The target is ferritin from Thermotogae: MISKRLVDAINDQIKAEFESASLYLSMAIWSARNSFFGAENFFIKQAEEEKEHAMKFVKYLLEVDAQPIMPELSKPYSDFSSLQDVFKRGLEHEKLVTSRINDLVKLSDEDEDYATNDFLQWYVTEQVEEEKSFRDIVRRLEIVKESAAGILRIDDNLAQR

The starting design is a 63-residue minibinder: KKKEKKKEKKKKRKKKYKKEFEEFLKYFEEWLKENGIDVNSPAAKYFLKFWKDWFEELLELLN

Backbone model:
């Protein structure tokens, strides 16, 4: 039987995934307003993935006869200064999510909850890919610096997500 | 009796979730205005639909 503290931690994670979707929609809005239509597409799809991550947790709680809780949300950050700023903040956000997933894994291990530990491994692998994706984009933006042509070329590549 | 108590608990929970979602949508609409986006525009309708679709999916699972 899954522990109450692990159920509570997973519900906190469901909230975090919802907030990730909210943040990425904020980045999509900013991108569109600044004519970065590739980044807009990228963040819309990223937001859809965060929704899927949240719902995977919800379905797991139901499978283990626990109660998912509707999360409370606040306004996402929206005062981005550049495309570089947006992706740097995205990378830092994904690093925080990785830390949260690692904490869940640690908690499941302390509880000797093997089913939940196994379930969480999907998120462990996913976070490696999420961080790599954002890190690669941040690095490419650093290469082109302030070059408008370089930035727009990267934006065109983002549209292919 | 036990069955009726479970149904009433689900109904109360569903009602609470709808209220919380309505408050979130109001909050999100205010956020869109703060960012200069007309809440009746096609863009705003797209983003509001994202949340409505997500909520409906979640509500079905919690029902």
């Amino acid at each position: 039987m899954i522990s109450k503290r692990l159920v509570d931690a997973i519900n906190d994670q469901i909230k975090a995934e919802f907030e990730s979707a909210s943040l990425y929609l904020s980045m999509a809005i900013w991108s569109a307003r600044n004519s970065f239509f590739g980044a807009e597409n990228f963040f819309i799809k990223q937001a859809e993935e965060e929704k899927e991550h949240a719902m995977k947790f919800v379905k797991y709680l139901l499978e283990v006869d626990a109660q998912p809780i509707m999360p409370e949300l606040s306004k996402p950050y929206s005062d981005f200064s550049s495309l570089q700023d947006v992706f740097k903040r995205g990378l830092e956000h994904e690093k925080l999510v990785t830390s949260r997933i690692n904490d869940l894994v640690k908690l499941s291990d302390e509880d000797e909850d093997y089913a939940t530990n196994d379930f969480l491994q999907w998120y462990v692998t996913e976070q490696v890919e999420e961080e790599k994706s954002f890190r690669d984009i941040v690095r490419r933006l650093e290469i082109v610096k302030e070059s408008a042509a370089g930035i727009l070329r990267i934006d065109d590549n983002l549209a292919q997500r | 009796k036990k069955k009726e108590k479970k149904k009433e608990k689900k109904k109360k929970r569903k009602k609470k979730y709808k209220k919380e979602f309505e408050e979130f949508l109001k909050y999100f609409e205010e956020w869109l205005k703060e960012n200069g986006i007309d809440v009746n525009s096609p863009a705003a309708k797209y983003f509001l639909k994202f949340w409505k679709d997500w909520f409906e999916e979640l509500l079905e699972l919690l029902n």

The binder lays two helices and their connecting loop across a largely helical site. Target Phe18, Leu25, Ile29, Met55, Met70 and Leu73 offer a hydrophobic surface, accompanied by charged target residues such as Arg33, Lys51 and Lys75. All structures and binding effects here are computed and would need confirming by experiment.

Each design adds substitutions to the running best and is compared with it. Residues belong to the binder unless marked as the target's.

Does binding survive Glu34Asp and Ser41Phe intact?

Prediction: Yes, and it improves. In the loop, Ser41 has no stable partner, whereas phenylalanine rests against target Ala32 and Arg33. Asp34 preserves the salt bridge to target Lys75. The added nonpolar contact plausibly helps, though neither substitution is tested alone. This design becomes the running best.

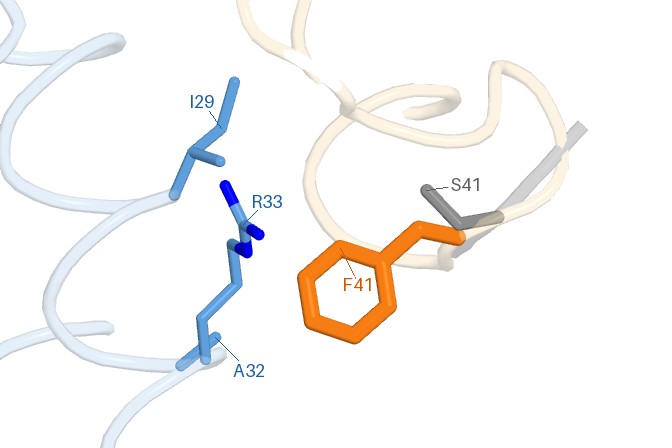
Ser41Phe, with the old side chain in gray laid onto the new pose, the new one in orange, and target Ile29, Ala32 and Arg33 in blue. The close-ups each come from a single predicted structure, whose polar contacts are dashed; the text follows the consensus of the predictions, so the two can differ.

Are Glu23Lys and Leu58Met neutral as far as binding goes?

Prediction: No, together they are beneficial. Position 23 makes no lasting contact either way, and methionine meets target Met55 and Val58 as leucine does. Nearby Trp54 trades target Ala21 and Ala54 for target Met70 and Pro71, so the flexible methionine may allow repacking. Both substitutions carry forward.

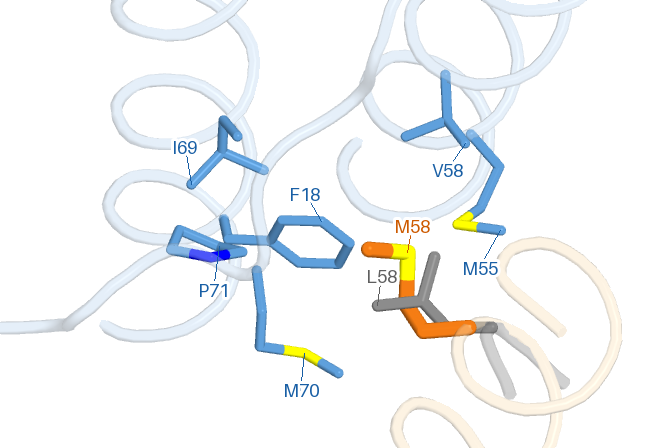
Leu58Met among target Met55, Val58 and Met70.

Should Asp53Ser and Phe55Tyr go into the affinity-maturation round?

Prediction: Optional; binding seems unaffected. In the second helix, Ser53 gains a glancing contact with target Lys51, while position 55 loses its contact with target Met70. Neither appears to matter much, and the running best stands.

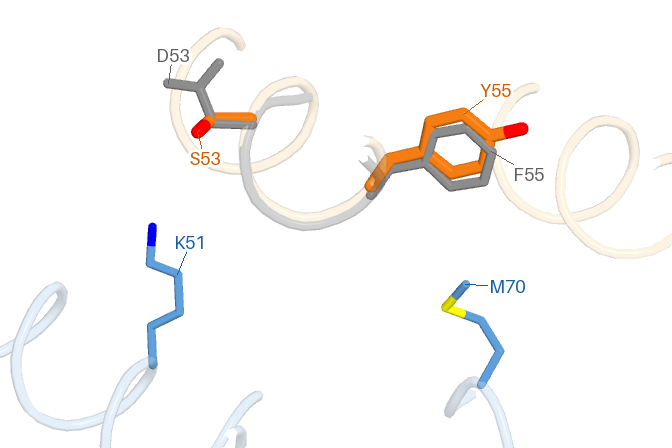
Asp53Ser and Phe55Tyr with target Lys51 and Met70.

Does binding withstand Phe28His and Trp54Phe?

Prediction: No, it weakens. The more polar His28 only grazes target Leu73, where phenylalanine sits firmly. The smaller ring at 54 keeps target Phe18 and Met70 but loses target Lys51 and Pro71. Reduced burial at either position could be responsible.

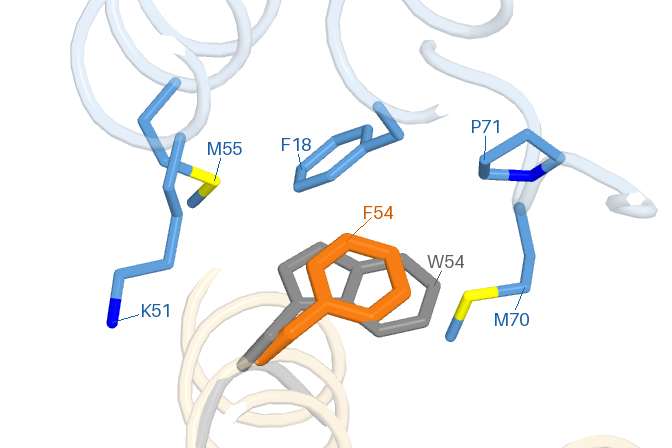
Trp54Phe beside target Phe18, Lys51, Met70 and Pro71.

Is Ile37Val with Asp53Ser a neutral change?

Prediction: No, it is strongly detrimental. Valine still meets target Ile29 and Arg33, and Ser53 again brushes target Lys51, so the contacts offer little explanation. Since Asp53Ser is tolerated in an earlier design, suspicion falls on the shorter loop side chain.

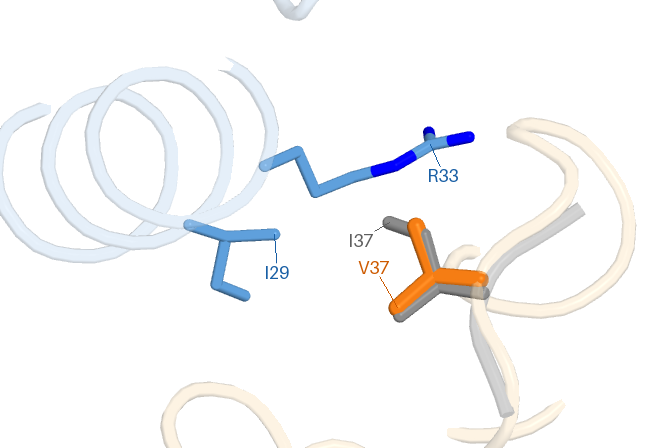
Ile37Val beside target Ile29 and Arg33.

Should Phe28Ile, Phe41Arg and Phe47Gln go into affinity maturation?

Prediction: No; they seem to undermine binding severely. The three original rings cover target Leu73, target Ala32 and Arg33, and target Leu25 and Ile29, respectively. Without them the binder cannot be placed reliably, perhaps because too much hydrophobic surface disappears at once.

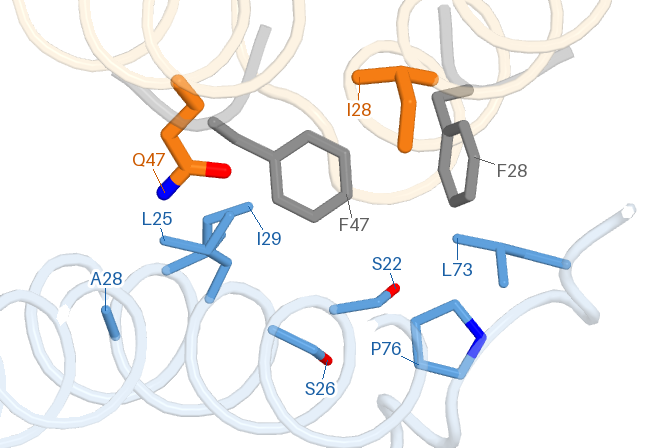
Phe47Gln and Phe28Ile with target Leu25, Ile29 and Leu73.

Does binding survive Glu20Ala and Ile37Val intact?

Prediction: No, it weakens. Ala20 gains contact with target Met70, Tyr17 adds a hydrogen bond to the backbone of target Pro68, and Val37 keeps isoleucine's partners. These contacts do not explain the loss, but a second setback involving valine suggests that isoleucine fits better.

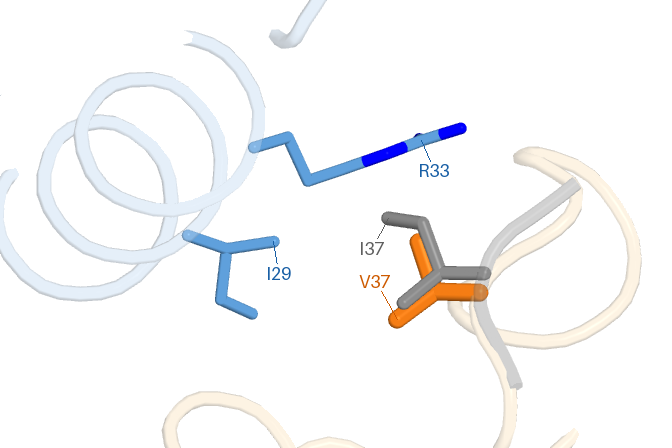
Ile37Val with target Ile29 and Arg33.

Are Glu57Asp and Leu61Asp neutral for binding?

Prediction: No, they are highly detrimental. Both original side chains lie against target Met55, and Leu61 also reaches target Lys59. No dependable bound arrangement emerges afterward. Short, charged aspartates probably make poor cover for the methionine.

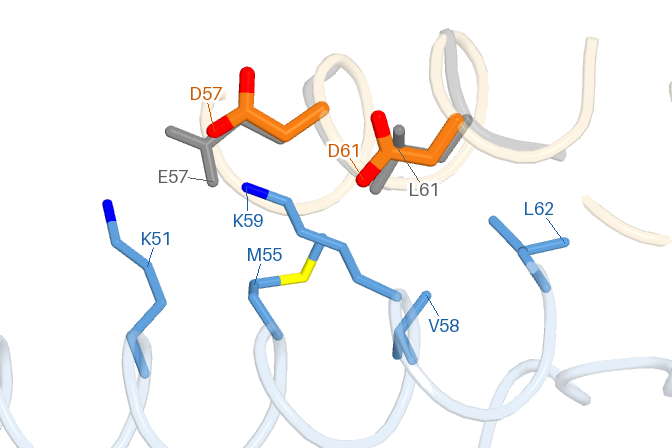
Leu61Asp and Glu57Asp with target Lys51, Met55 and Lys59.

Do Asn35Phe and Leu62Met belong in the affinity-maturation round?

Prediction: No; they seem to weaken binding greatly. Asn35 hydrogen-bonds to target Ser78. Phenylalanine can only lean against that serine, although it makes a backbone hydrogen bond with target Arg33. Met62 retains contact with target Pro68. The lost polar interaction is one possible cause.

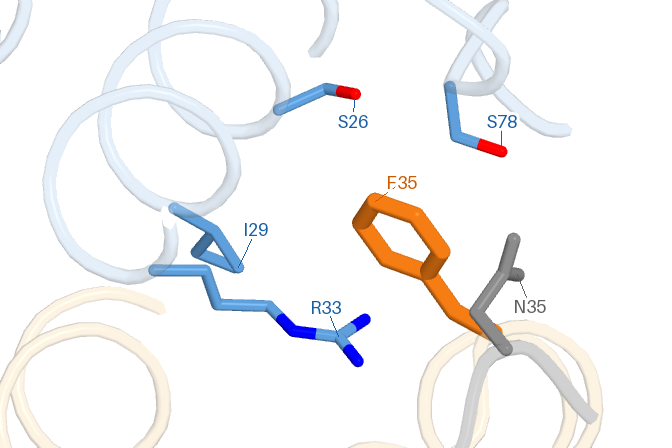
Asn35Phe near target Arg33 and Ser78.

Does binding hold up under Tyr27Glu and Ala43Ser?

Prediction: No, it weakens sharply. Tyr27 lies along target Ser74 and Lys75 and hydrogen-bonds to the latter's backbone, whereas glutamate scarcely reaches that lysine. Phe28 also loses target Leu73. Ser43 keeps target Ile29 and adds a hydrogen bond to target Glu40, apparently without compensating.

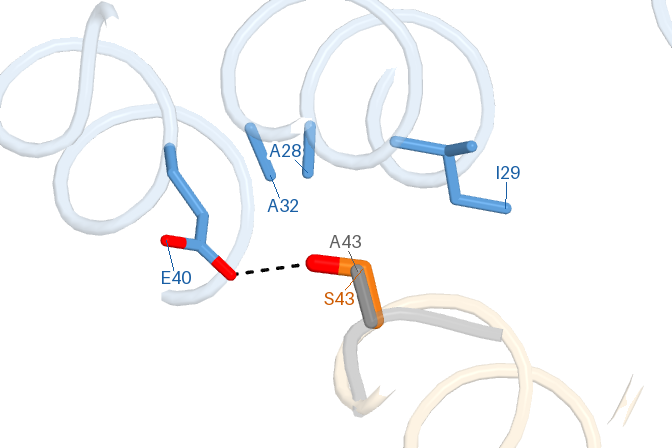
Ala43Ser near target Ile29 and Glu40.

Is the combination of Trp31Phe, Phe47Ala and Asp53Ser neutral for binding?

Prediction: No, it is beneficial. Phe31 keeps most of tryptophan's partners but loses target Ile29 and a hydrogen bond to the backbone of target Pro76. Ala47 retains only target Leu25, and Ser53 skims target Lys51. Elsewhere, Arg13 gains target Gln67, while Tyr17 engages target Pro68 and Ile69. Smaller side chains may let the helices settle differently. All three substitutions enter the running best.

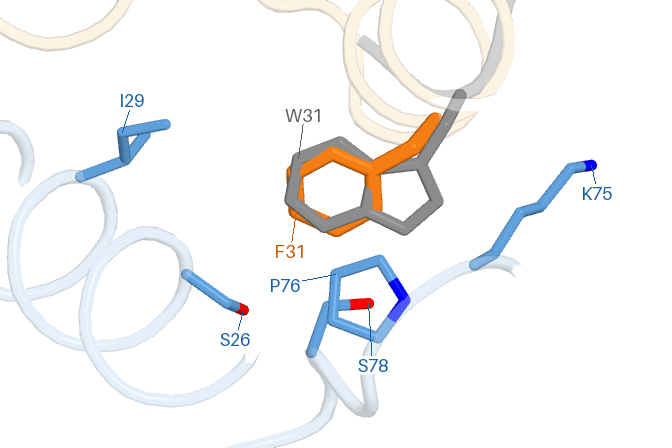
Trp31Phe among target Ser26, Ile29, Lys75, Pro76 and Ser78.

Should Trp51Met and Phe55Tyr go into affinity maturation?

Prediction: No; they seem to undermine binding. Trp51 spans target Phe18, Ala21, Ser22 and Leu25, of which methionine keeps only the leucine. Tyr55 gains target Met70, but this probably cannot replace the coverage of the broad indole ring.

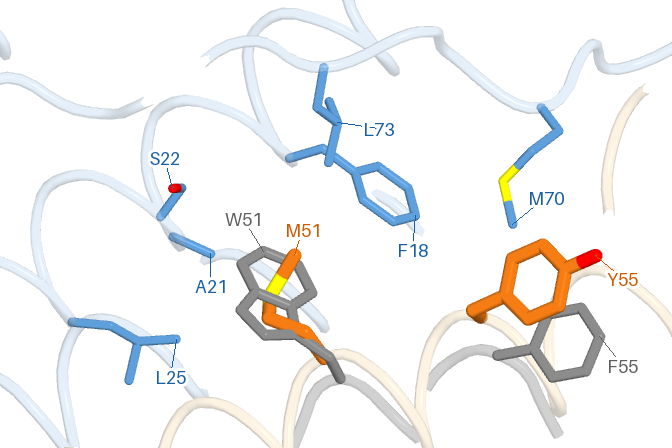
Trp51Met and Phe55Tyr with target Phe18, Leu25 and Met70.

Does binding survive Tyr17Arg, Lys23Arg and Glu57Asn intact?

Prediction: No, it weakens greatly. Arg17 lacks tyrosine's hydrogen bonds to target Gln67 and Pro68 and its close fit against target Ile69 and Met70. Asn57 gives up a salt bridge to target Lys51. These losses appear to outweigh a new salt bridge from Arg23 to target Glu72.

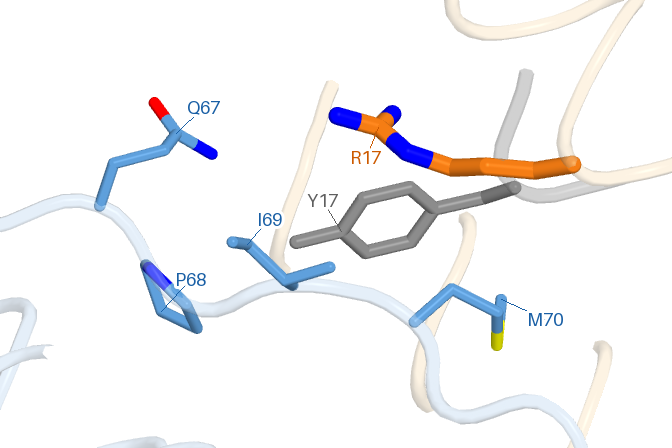
Tyr17Arg beside target Gln67, Pro68, Ile69 and Met70.

Are Phe24Met and Tyr46Arg neutral as far as binding goes?

Prediction: Yes, about neutral. Met24 keeps target Leu73 and adds target Phe18 and Met70. Arg46 exchanges tyrosine's contacts with target Leu25, Ile44 and Glu48 for a salt bridge to target Glu40. Gains and losses may cancel, and the running best is unchanged.

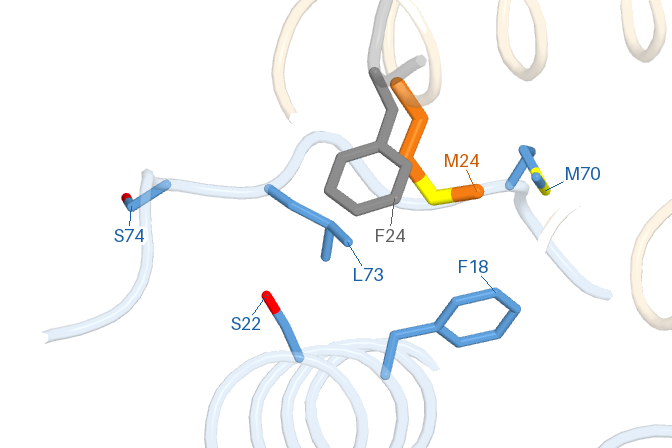
Phe24Met among target Phe18, Met70 and Leu73.

Do Ile37Trp and Trp54Met belong in the affinity-maturation round?

Prediction: No; they seem to damage binding badly. Trp37 reaches the same partners as isoleucine, but Phe41 loses target Arg33, suggesting a crowded loop. Met54 gains target Met70 while relinquishing target Ala21, Ala54 and Met55. Either substitution could contribute.

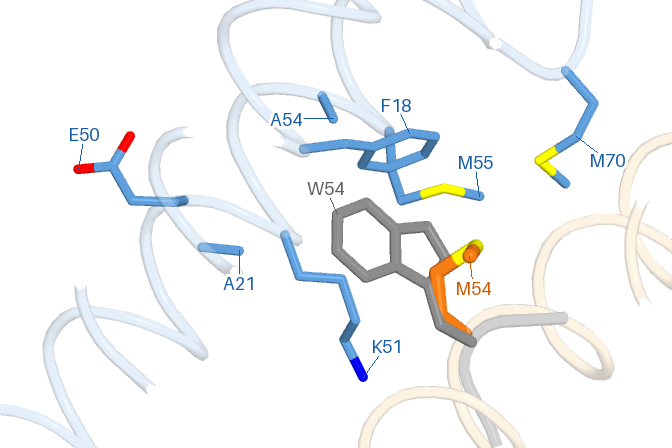
Trp54Met among target Phe18, Ala21, Lys51, Met55 and Met70.

Does binding withstand Arg13Asn, Trp51Met and Trp54Ile?

Prediction: No, it weakens. Asn13 loses arginine's hydrogen bond to target Gln67, Met51 holds only target Leu25, and Ile54 holds only target Phe18 and Lys51. A new hydrogen bond from Ser53 to that lysine seems insufficient to offset the reduced coverage.

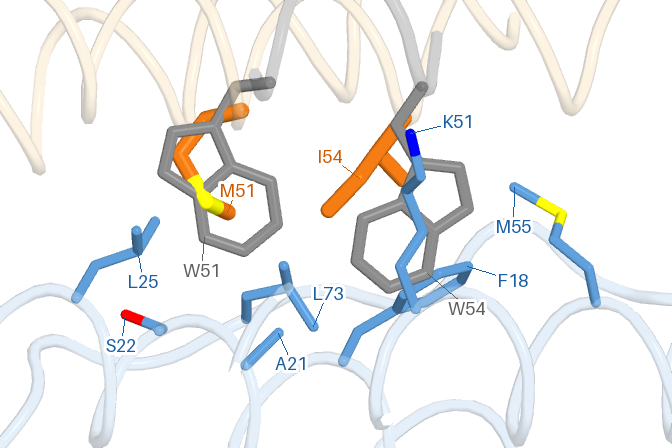
Trp54Ile and Trp51Met with target Phe18, Leu25 and Lys51.

Is Asn35Gln with Ala43Trp a neutral change?

Prediction: No, it is severely detrimental. Asn35 hydrogen-bonds with target Arg33 and Ser78, and little Ala43 tucks against target Ile29. Tryptophan may not fit there, or the longer glutamine may misplace its amide, but the new complex is too uncertain to tell.

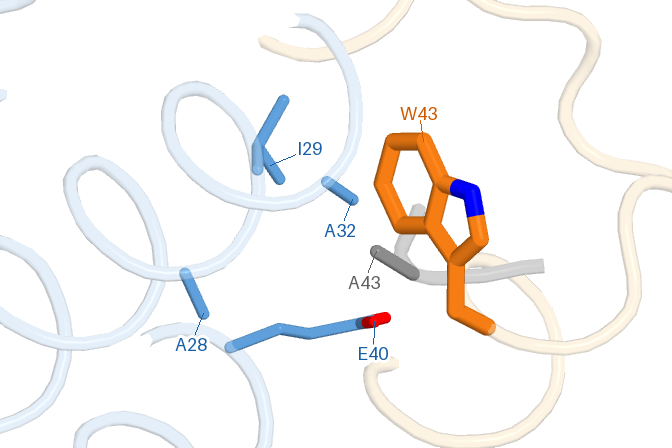
Ala43Trp with target Ala28, Ile29, Ala32 and Glu40.

Should Ile37Met and Ala47Leu go into affinity maturation?

Prediction: No; they seem to undermine binding heavily. Ile37 ordinarily meets target Ile29 and Arg33, and Ala47 meets target Leu25, but this design has no convincing docked structure. Position 47 accommodates phenylalanine in earlier designs, so bulk alone is a doubtful explanation; losing isoleucine's shape may matter more.

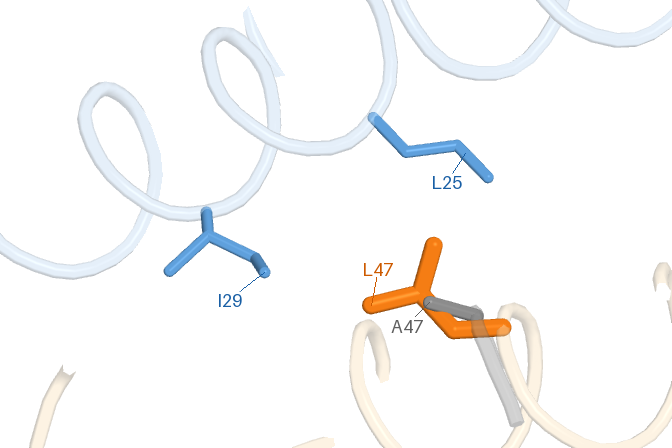
Ala47Leu with target Leu25 and Ile29.

The best design overall carries Glu23Lys, Trp31Phe, Glu34Asp, Ser41Phe, Phe47Ala, Asp53Ser and Leu58Met. Its interface is modelled with confidence, and its predicted binding is far better than the starting design's.

Its sequence is: KKKEKKKEKKKKRKKKYKKEFEKFLKYFEEFLKDNGIDVNFPAAKYALKFWKSWFEEMLELLN

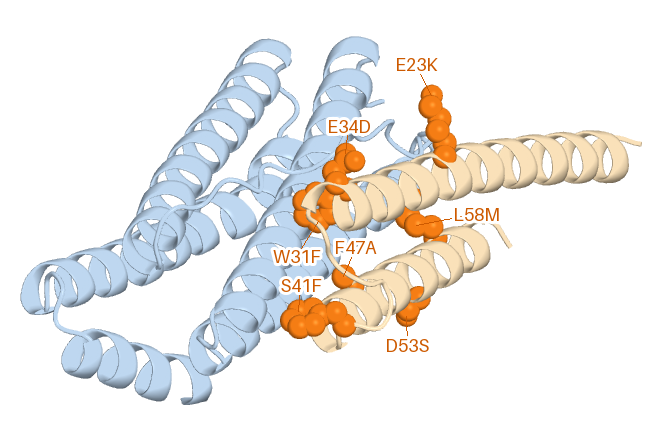
The final complex, with the target in pale blue, the binder in pale orange and side chains that differ from the start as orange spheres.

Against this target, the predictions favor a broad aromatic center: Phe50, Trp51 and Trp54 over the surface around target Phe18, Ala21 and Leu25, extended by nonpolar Met58 and Leu61 at target Met55. In the loop they favor Ile37 and Phe41 beside target Arg33, with small residues at 43 and 47 and phenylalanine at 31. Around this core, Tyr17 and Asn35 supply hydrogen bonds, while Asp34 and Glu57 pair with target Lys75 and Lys51. Positions 24, 46 and 53 appear more tolerant.

The predictions disfavor shrinking Trp51 or Trp54, replacing Ile37 or Asn35, enlarging Ala43, or putting charges in place of Tyr17, Tyr27 or Leu61. Because the substitutions come in groups, each of these preferences remains an inference.